The site on this target, a LytTR family DNA-binding domain-containing protein from Bacillaceae, mixes aromatic and aliphatic side chains with charged ones. A binder has to cover the greasy parts without stranding a charge or a polar backbone group away from water. The binder here is a nanobody, and numbering is sequential along each chain rather than by an antibody scheme.

Target: ATIPSMSGHRGATALKTKSLQKDDIFVERTGRSTTIVTTTGDIQTYQTLNELKGDLAEKDFIRSHRSFIINIHYIKNFSAYAKNSFIVSFEGTDKKAMMTKQQLEYFKKYYF

Starting nanobody: EVQLVESGGGLVQAGGSLRLSCVASGIKIGYRRMAWYRQPPGNERDWVATIWIQMTKYADSVKGRFTVSRDNAKNTLYLQMNSLEPEDTATYYCWDGRSDIWGQGTLVTVSS

The two are predicted to dock like this:
């Protein structure tokens, strides 16, 4: 992976193969597009969630839901949403992600 | 630059209570994974309690008697210790899991 700009000018990085960075807050896949939410703005890419995960992601990120990867260091709260899912809120953005009950239990057992 | 400073230790009778404080500077404690450990005289440092996001867990030896909490406005982690026993005598340390920084410790002596 190459070193991109640190100030929210991640657009050039998004046009290339990208690995998740420690300051990325969460990732959402919507249709064919992927949004990386960062402390300084959003980055769009066509990479799938599987393509975005790398070695760093295991330590700092969890695949919380089929459509989301979240950074465990930015989690602020888990709120019940439906029988088997939770809304995840973050420090650094007002945007939300989702986490399945199964993944929350995994998180509690292996990360906590 | 990054510091954790514990206070609130002292001499207390068995059955008594103390509240320890850990004031952080150079970081915002936010929703970070933080913990209390203790080192009894002549022994190794033992885990006591962890807080992360809204989740807490405790060593079996303190469960039901100790409560970990934090006040983000004061940037302070707390350990409320009730029903103290002589076996709780130790130097208590605050730990930030994200930075791996330790405080200097505060001594708690529980007399019988």
């Amino acid at each position: 992976a190459t070193i991109p700009s640190m100030s929210g000018h991640r657009g050039a990085t998004a046009l290339k193969t990208k690995s998740l960075q420690k300051d990325d807050i969460f990732v959402e896949r919507t249709g064919r597009s992927t949004t990386i939410v960062t402390t300084t703005g959003d980055i769009q890419t066509y990479q799938t969630l599987n393509e975005l995960k790398g070695d760093l992601a295991e330590k700092d990120f969890i695949r919380s839901h089929r459509s989301f990867i979240i950074n465990i260091h930015y989690i602020k709260n888990f709120s019940a949403y439906a029988k088997n899912s939770f809304i995840v809120s973050f420090e650094g953005t007002d945007k939300k992600a989702m986490m399945t009950k199964q993944q929350l239990e995994y998180f509690k057992k292996y990360y906590f | 630059e990054v510091q954790l400073v514990e206070s609130g230790g002292g001499l207390v009778q068995a059955g008594g209570s103390l509240r320890l404080s850990c004031v952080a500077s150079g970081i915002k404690i936010g929703y970070r994974r933080m913990a209390w450990y203790r080192q009894p005289p002549g022994n190794e440092r033992d885990w006591v309690a962890t807080i992360w996001i809204q989740m807490t867990k405790y060593a079996d030896s303190v469960k039901g008697r100790f409560t970990v909490s934090r006040d983000n406005a004061k940037n302070t982690l707390y350990l409320q210790m009730n029903s103290l026993e002589p076996e709780d005598t130790a130097t208590y340390y605050c730990w930030d899991g994200r930075s791996d920084i330790w405080g200097q410790g505060t001594l708690v002596t529980v007399s019988s």

Every structure, and every gain, loss or tie described here, is estimated by computation and has not been measured.

At the start, the binder's CDR2 loop lies across target I72, I75, F78, F107 and F112. CDR1 reaches target K76 and E91, and CDR3 meets target H73. Each variant is built on the working design, the best one so far.

## Variant 1: R33M, W52F and I53L

Binder R33 only grazes target Y111. Binder W52 rests against target I72, F107, Y111 and F112, and binder I53 against I75, K76, F78 and F107. If tested, this variant should come out ahead of the starting design, and it becomes the working design.

The binder shifts, bringing M33 against target I72 and H73, F52 against I75, F107 and F112, and L53 against F78. Binder R98 gains contact with target Y74 and a salt bridge to E91, while binder Y31 loses E91 and M55 loses F107. Removing a charge beside a hydrophobic patch may help, but no single edit can be credited.

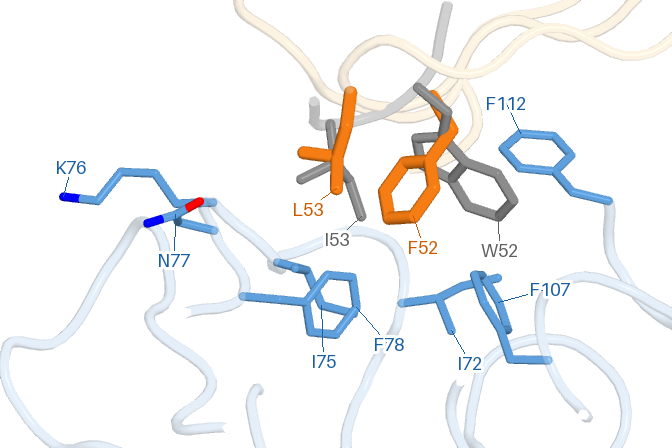
W52F and I53L near target I75, F78, F107 and F112, with old side chains gray, new ones orange and target residues blue. The close-ups each come from a single predicted structure, whose polar contacts are dashed; the text follows the consensus of the predictions, so the two can differ.

## Variant 2: R98T

Binder R98, in CDR3, hydrogen-bonds to the backbone of target H73, lies against H73, Y74 and E91, and forms the salt bridge with E91. The predicted effect on affinity is strongly detrimental.

The variant has no reliable placement on the target. Threonine lacks both the reach and the charge of arginine, so it probably cannot replace these interactions.

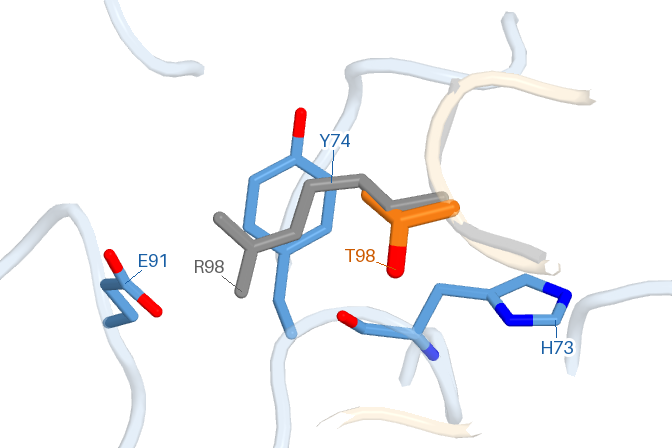
R98T laid onto the earlier pose, with target H73, Y74 and E91.

## Variant 3: G97S

Binder G97, also in CDR3, just brushes target H73. With serine here, binding is predicted to be greatly reduced.

S97 touches H73 and hydrogen-bonds to it, while binder M33 loses its contact with that histidine. These changes hardly explain so large a drop, but they show that a new hydrogen bond need not improve a design.

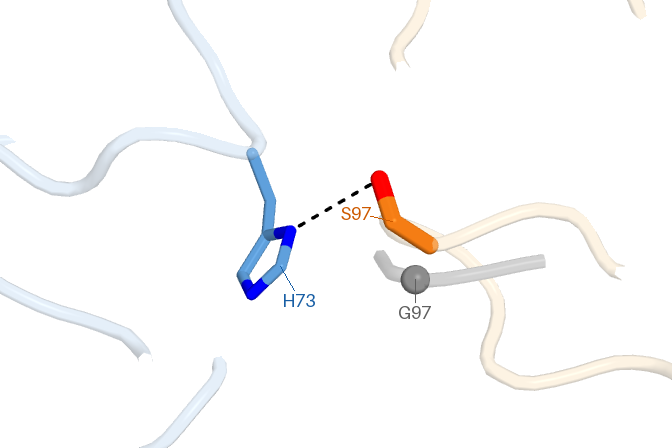
G97S beside target H73.

## Variant 4: G97E

This edit replaces the same glycine, lightly touching target H73, with an acid. If tested, it should fall far behind the working design.

No dependable bound structure emerges. One possibility is that a carboxylate is unwelcome so near target D60.

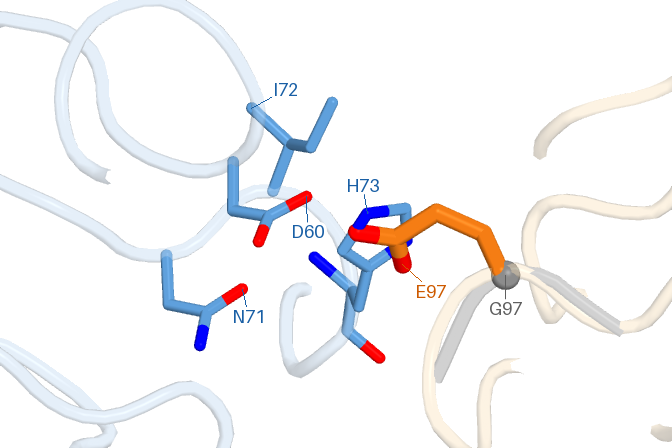
G97E laid onto the earlier pose, with target D60, N71, I72 and H73.

## Variant 5: G97F

Now an aromatic ring replaces binder G97 at the edge of target H73. The expected effect on affinity is severely detrimental.

The docking is again uncertain. A rigid ring may fit poorly here, and it offers no hydrogen bonds to nearby polar groups.

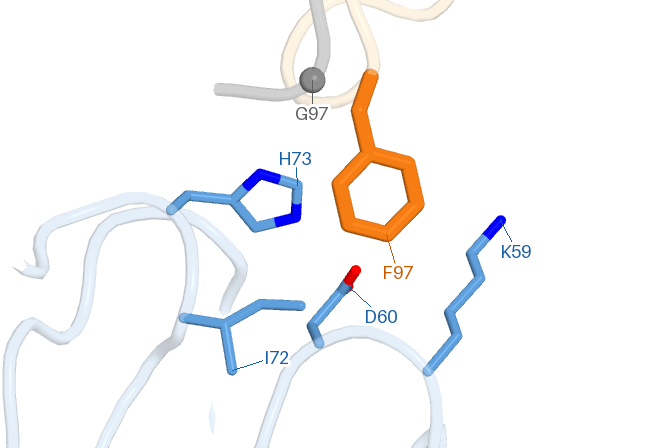
G97F with target K59, D60, I72 and H73.

## Variant 6: K57L

Binder K57, in CDR2, leans on target F112. With leucine in its place, modelled binding is reduced.

L57 still touches F112, but binder M33 loses target H73. Lysine offers a greasy stem and a polar tip, and leucine may replace only the stem, though the contacts do not settle the cause.

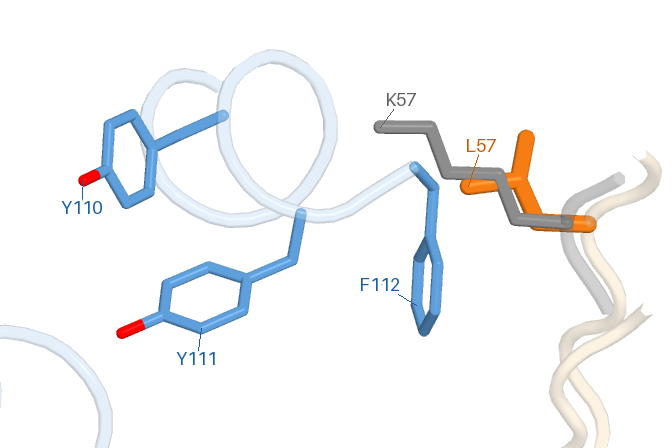
K57L with target Y110, Y111 and F112.

## Variant 7: R98Y

Tyrosine replaces binder R98, the partner of target H73, Y74 and E91. If tested, it should trail the working design by a wide margin.

The model cannot place this variant with any certainty. Bulk and a hydroxyl are apparently no substitute for a flexible, positively charged side chain.

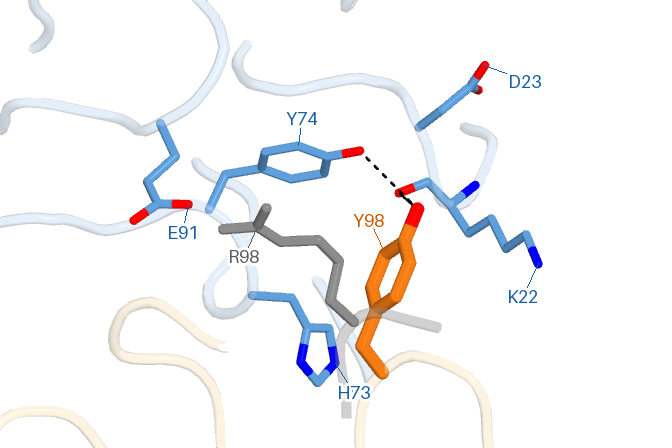
R98Y with target H73, Y74 and E91.

## Variant 8: G30T

Binder G30, in CDR1, has no lasting contact with the target. The computed effect of threonine on affinity is beneficial, and G30T joins the working design.

T30 stays off the target too, but binder Y31 regains target E91 and binder M33 picks up F112. Threonine allows fewer backbone conformations than glycine, so it may steady the loop and position these neighbours.

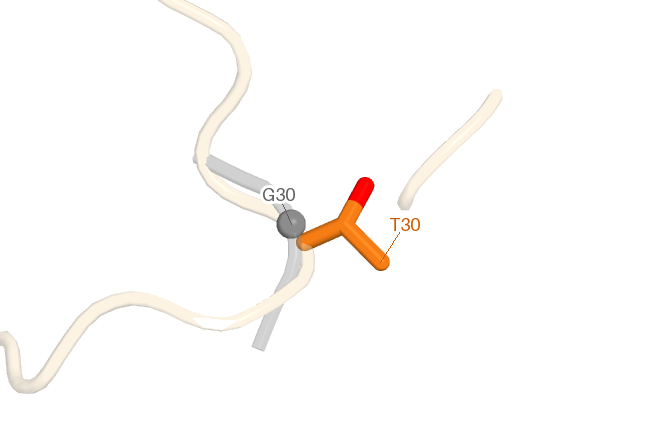
G30T, with no target residue close enough to draw.

## Variant 9: K28T, Y31N and G97E

Binder K28 makes no consistent target contact, Y31 lies against target K76 and E91, and G97 skims H73. With all three edits applied, binding is expected to be much weaker.

No trustworthy complex is obtained. G97E was very damaging alone and could account for this, so the variant says little about the other edits.

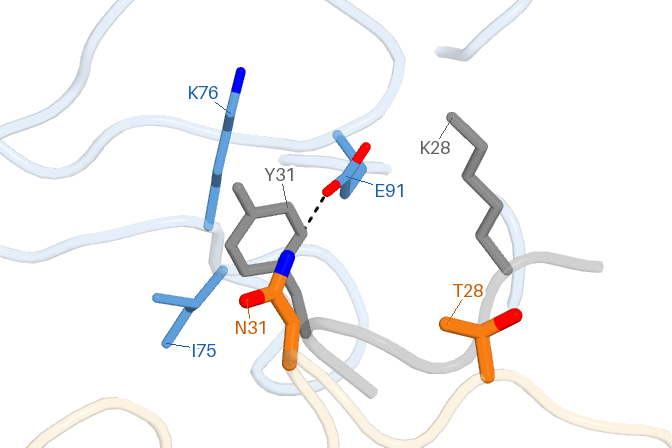
Y31N and K28T, with target I75, K76 and E91.

## Variant 10: K28T

Here binder K28, which stays clear of the target, is edited alone. If tested, the variant should come out about level with the working design, which keeps its lysine.

T28 also finds no steady partner. The charge at this position seems to matter little.

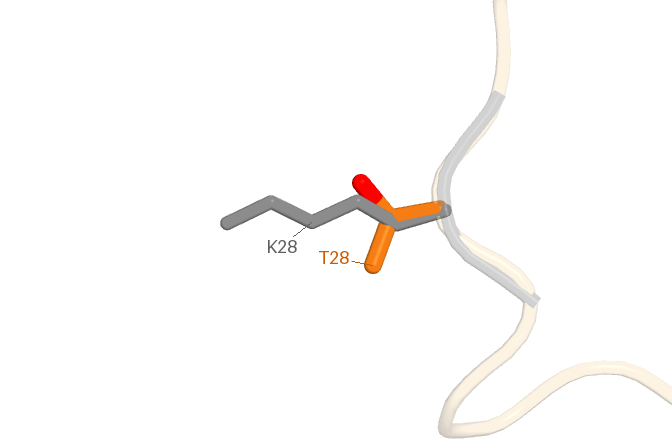
K28T, with no target residue within drawing range.

## Variant 11: F52W

This edit restores the original tryptophan at binder F52, which sits against target I75, F107 and F112. Essentially no effect on affinity is expected, and F52 stays.

W52 keeps those contacts, adds F78 and hydrogen-bonds to the backbone of target I72. Elsewhere, binder S99 loses a backbone hydrogen bond to target K22. Either ring appears to suit this patch, which hints that W52F was not the main source of the gain in variant 1.

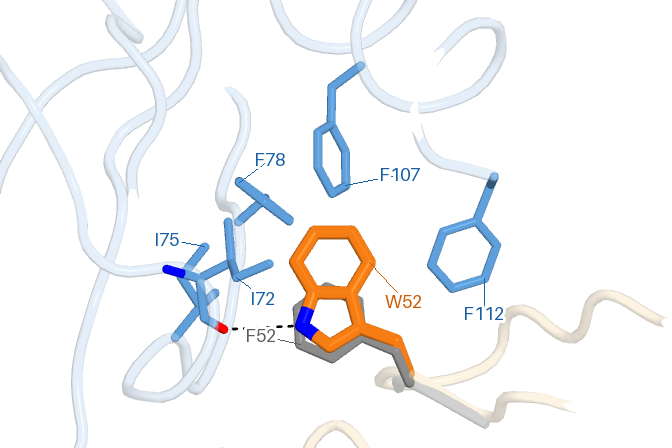
F52W among target I72, I75, F78, F107 and F112.

## Variant 12: R98S

Serine replaces binder R98 and its links to target H73, Y74 and E91. With this edit applied, predicted binding drops sharply.

The variant has no well-defined position on the target. Like threonine, serine is probably too short to stand in for arginine.

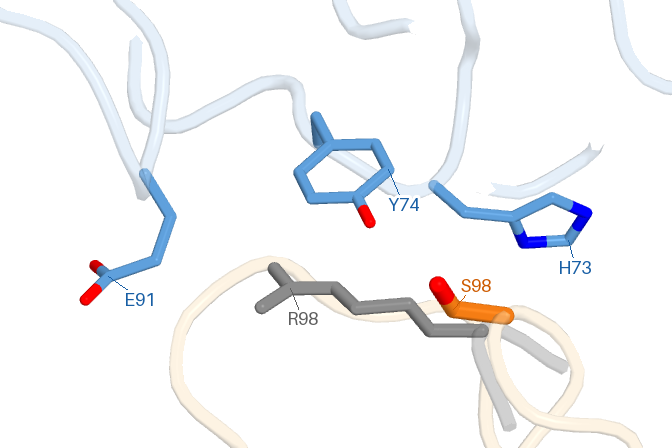
R98S with target H73, Y74 and E91.

## Variant 13: Y31E, M55I and S99Q

Binder Y31 touches target K76 and E91, M55 touches K108 and F112, and S99 makes the backbone hydrogen bond to K22. If tested, this combination should finish far behind the working design.

Its binding mode is unresolved. Glutamate at 31 could be repelled by target E91, and branched isoleucine could fit less well than methionine, but the edits cannot be separated.

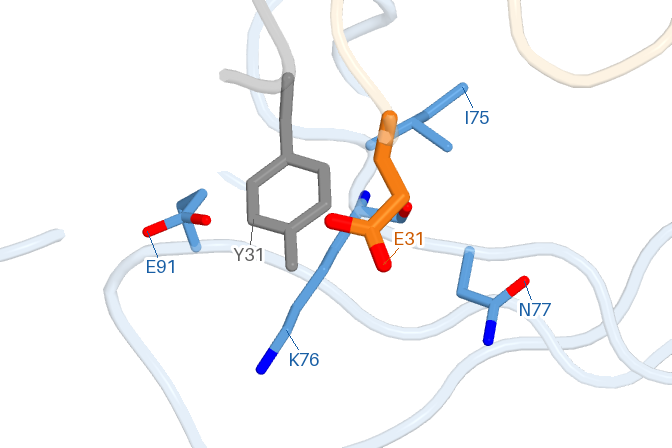
Y31E with target I75, K76, N77 and E91.

## Variant 14: G97R

Arginine replaces binder G97, still only in glancing contact with target H73. The modelled effect on affinity is beneficial, and G97R is carried forward.

R97 lies along target I72 and H73 and hydrogen-bonds to the backbones of K59 and Y111. Binder M33 trades I72 and H73 for F107, T50 gains a hydrogen bond to the F112 backbone, L53 regains K76, and R98 loses its close contact with E91.

Size alone therefore cannot explain the earlier losses at 97. Arginine probably works because its long stem ends in hydrogen-bond donors that reach backbone carbonyls, a combination that serine, glutamate and phenylalanine lack.

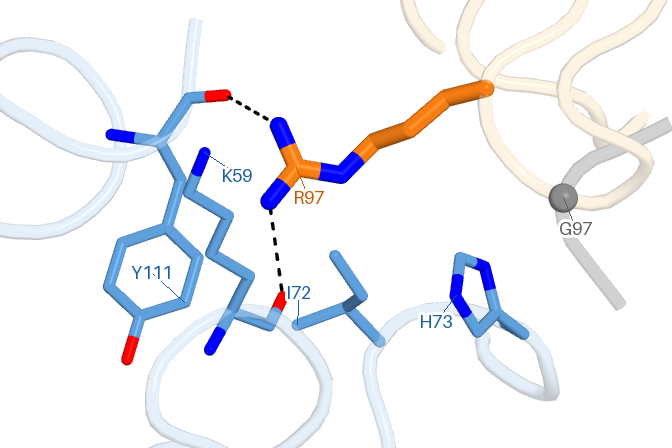
G97R with target K59, I72, H73 and Y111.

## Variant 15: R98D

Binder R98 now rests on target H73 and hydrogen-bonds to its backbone. With aspartate here, computed binding is greatly reduced.

D98 hydrogen-bonds to H73, but the backbone bond is gone. Binder M33 loses target F107, and binder T50 and K57 lose hydrogen bonds to the backbones of F112 and K108. These distant losses suggest that R98 helps seat the whole nanobody.

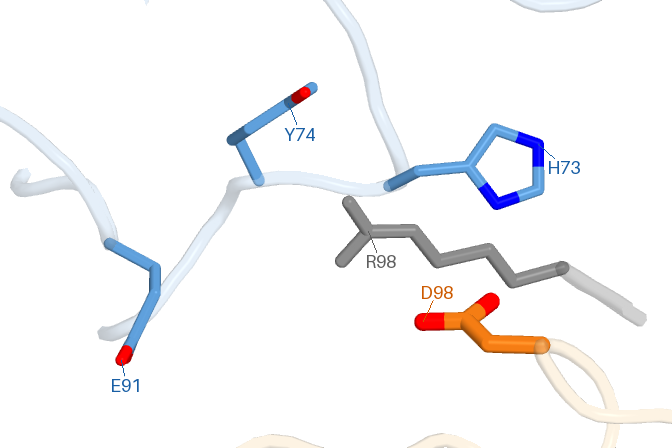
R98D with target H73, Y74 and E91.

## Variant 16: T56S

Binder T56, in CDR2, has no persistent target contact. If tested, the serine variant should roughly tie with the working design, so T56 is kept.

S56 only grazes target F112. The lost methyl group apparently contributes little.

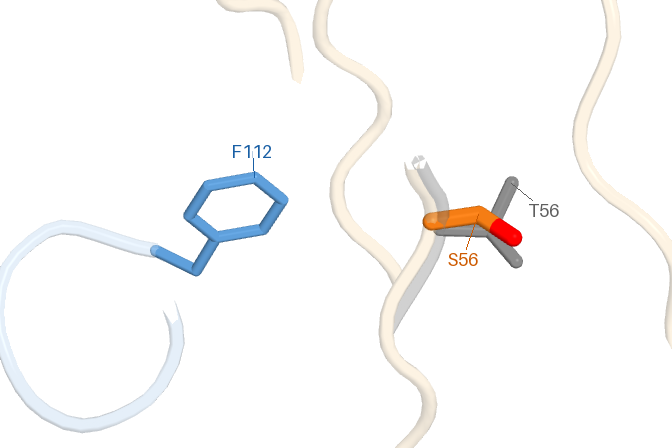
T56S near target F112.

## What this target wants

The best design overall comes from variant 14 and carries G30T, R33M, W52F, I53L and G97R. It is predicted to bind far better than the start, with a confidently modelled interface.

Final nanobody: EVQLVESGGGLVQAGGSLRLSCVASGIKITYRMMAWYRQPPGNERDWVATIFLQMTKYADSVKGRFTVSRDNAKNTLYLQMNSLEPEDTATYYCWDRRSDIWGQGTLVTVSS

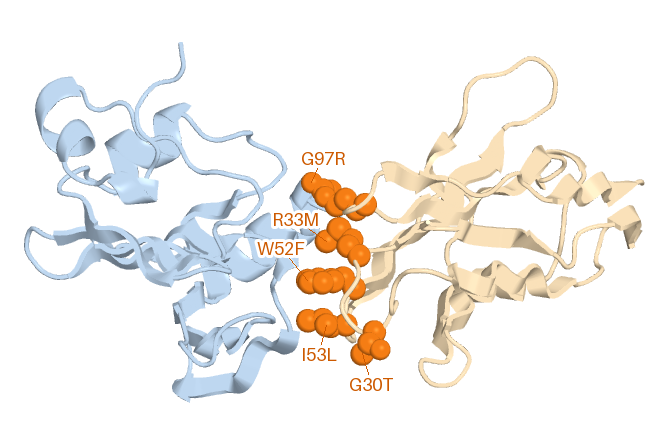
The final complex, with the target pale blue, the binder pale orange and side chains that differ from the start as orange spheres.

The predictions favor hydrophobic cover for target I75, F78, F107 and F112. This comes from an aromatic ring at binder position 52, either phenylalanine or tryptophan, together with M33, L53 and M55, whose separate contributions remain untested. Binder Y31 lies against target K76 and E91, and threonine is preferred to glycine beside it at 30.

Around that patch, the predictions favor hydrogen bonds to the target's backbone. Binder R97 reaches K59 and Y111, R98 reaches H73, K57 reaches K108 and K109, and T50 reaches F112. Long, positively charged side chains are preferred at 57, 97 and 98, while 28 and 56 tolerate the edits tried.

The predictions argue against leucine at 57 and, much more strongly, against short polar, acidic or aromatic replacements at 97 and 98.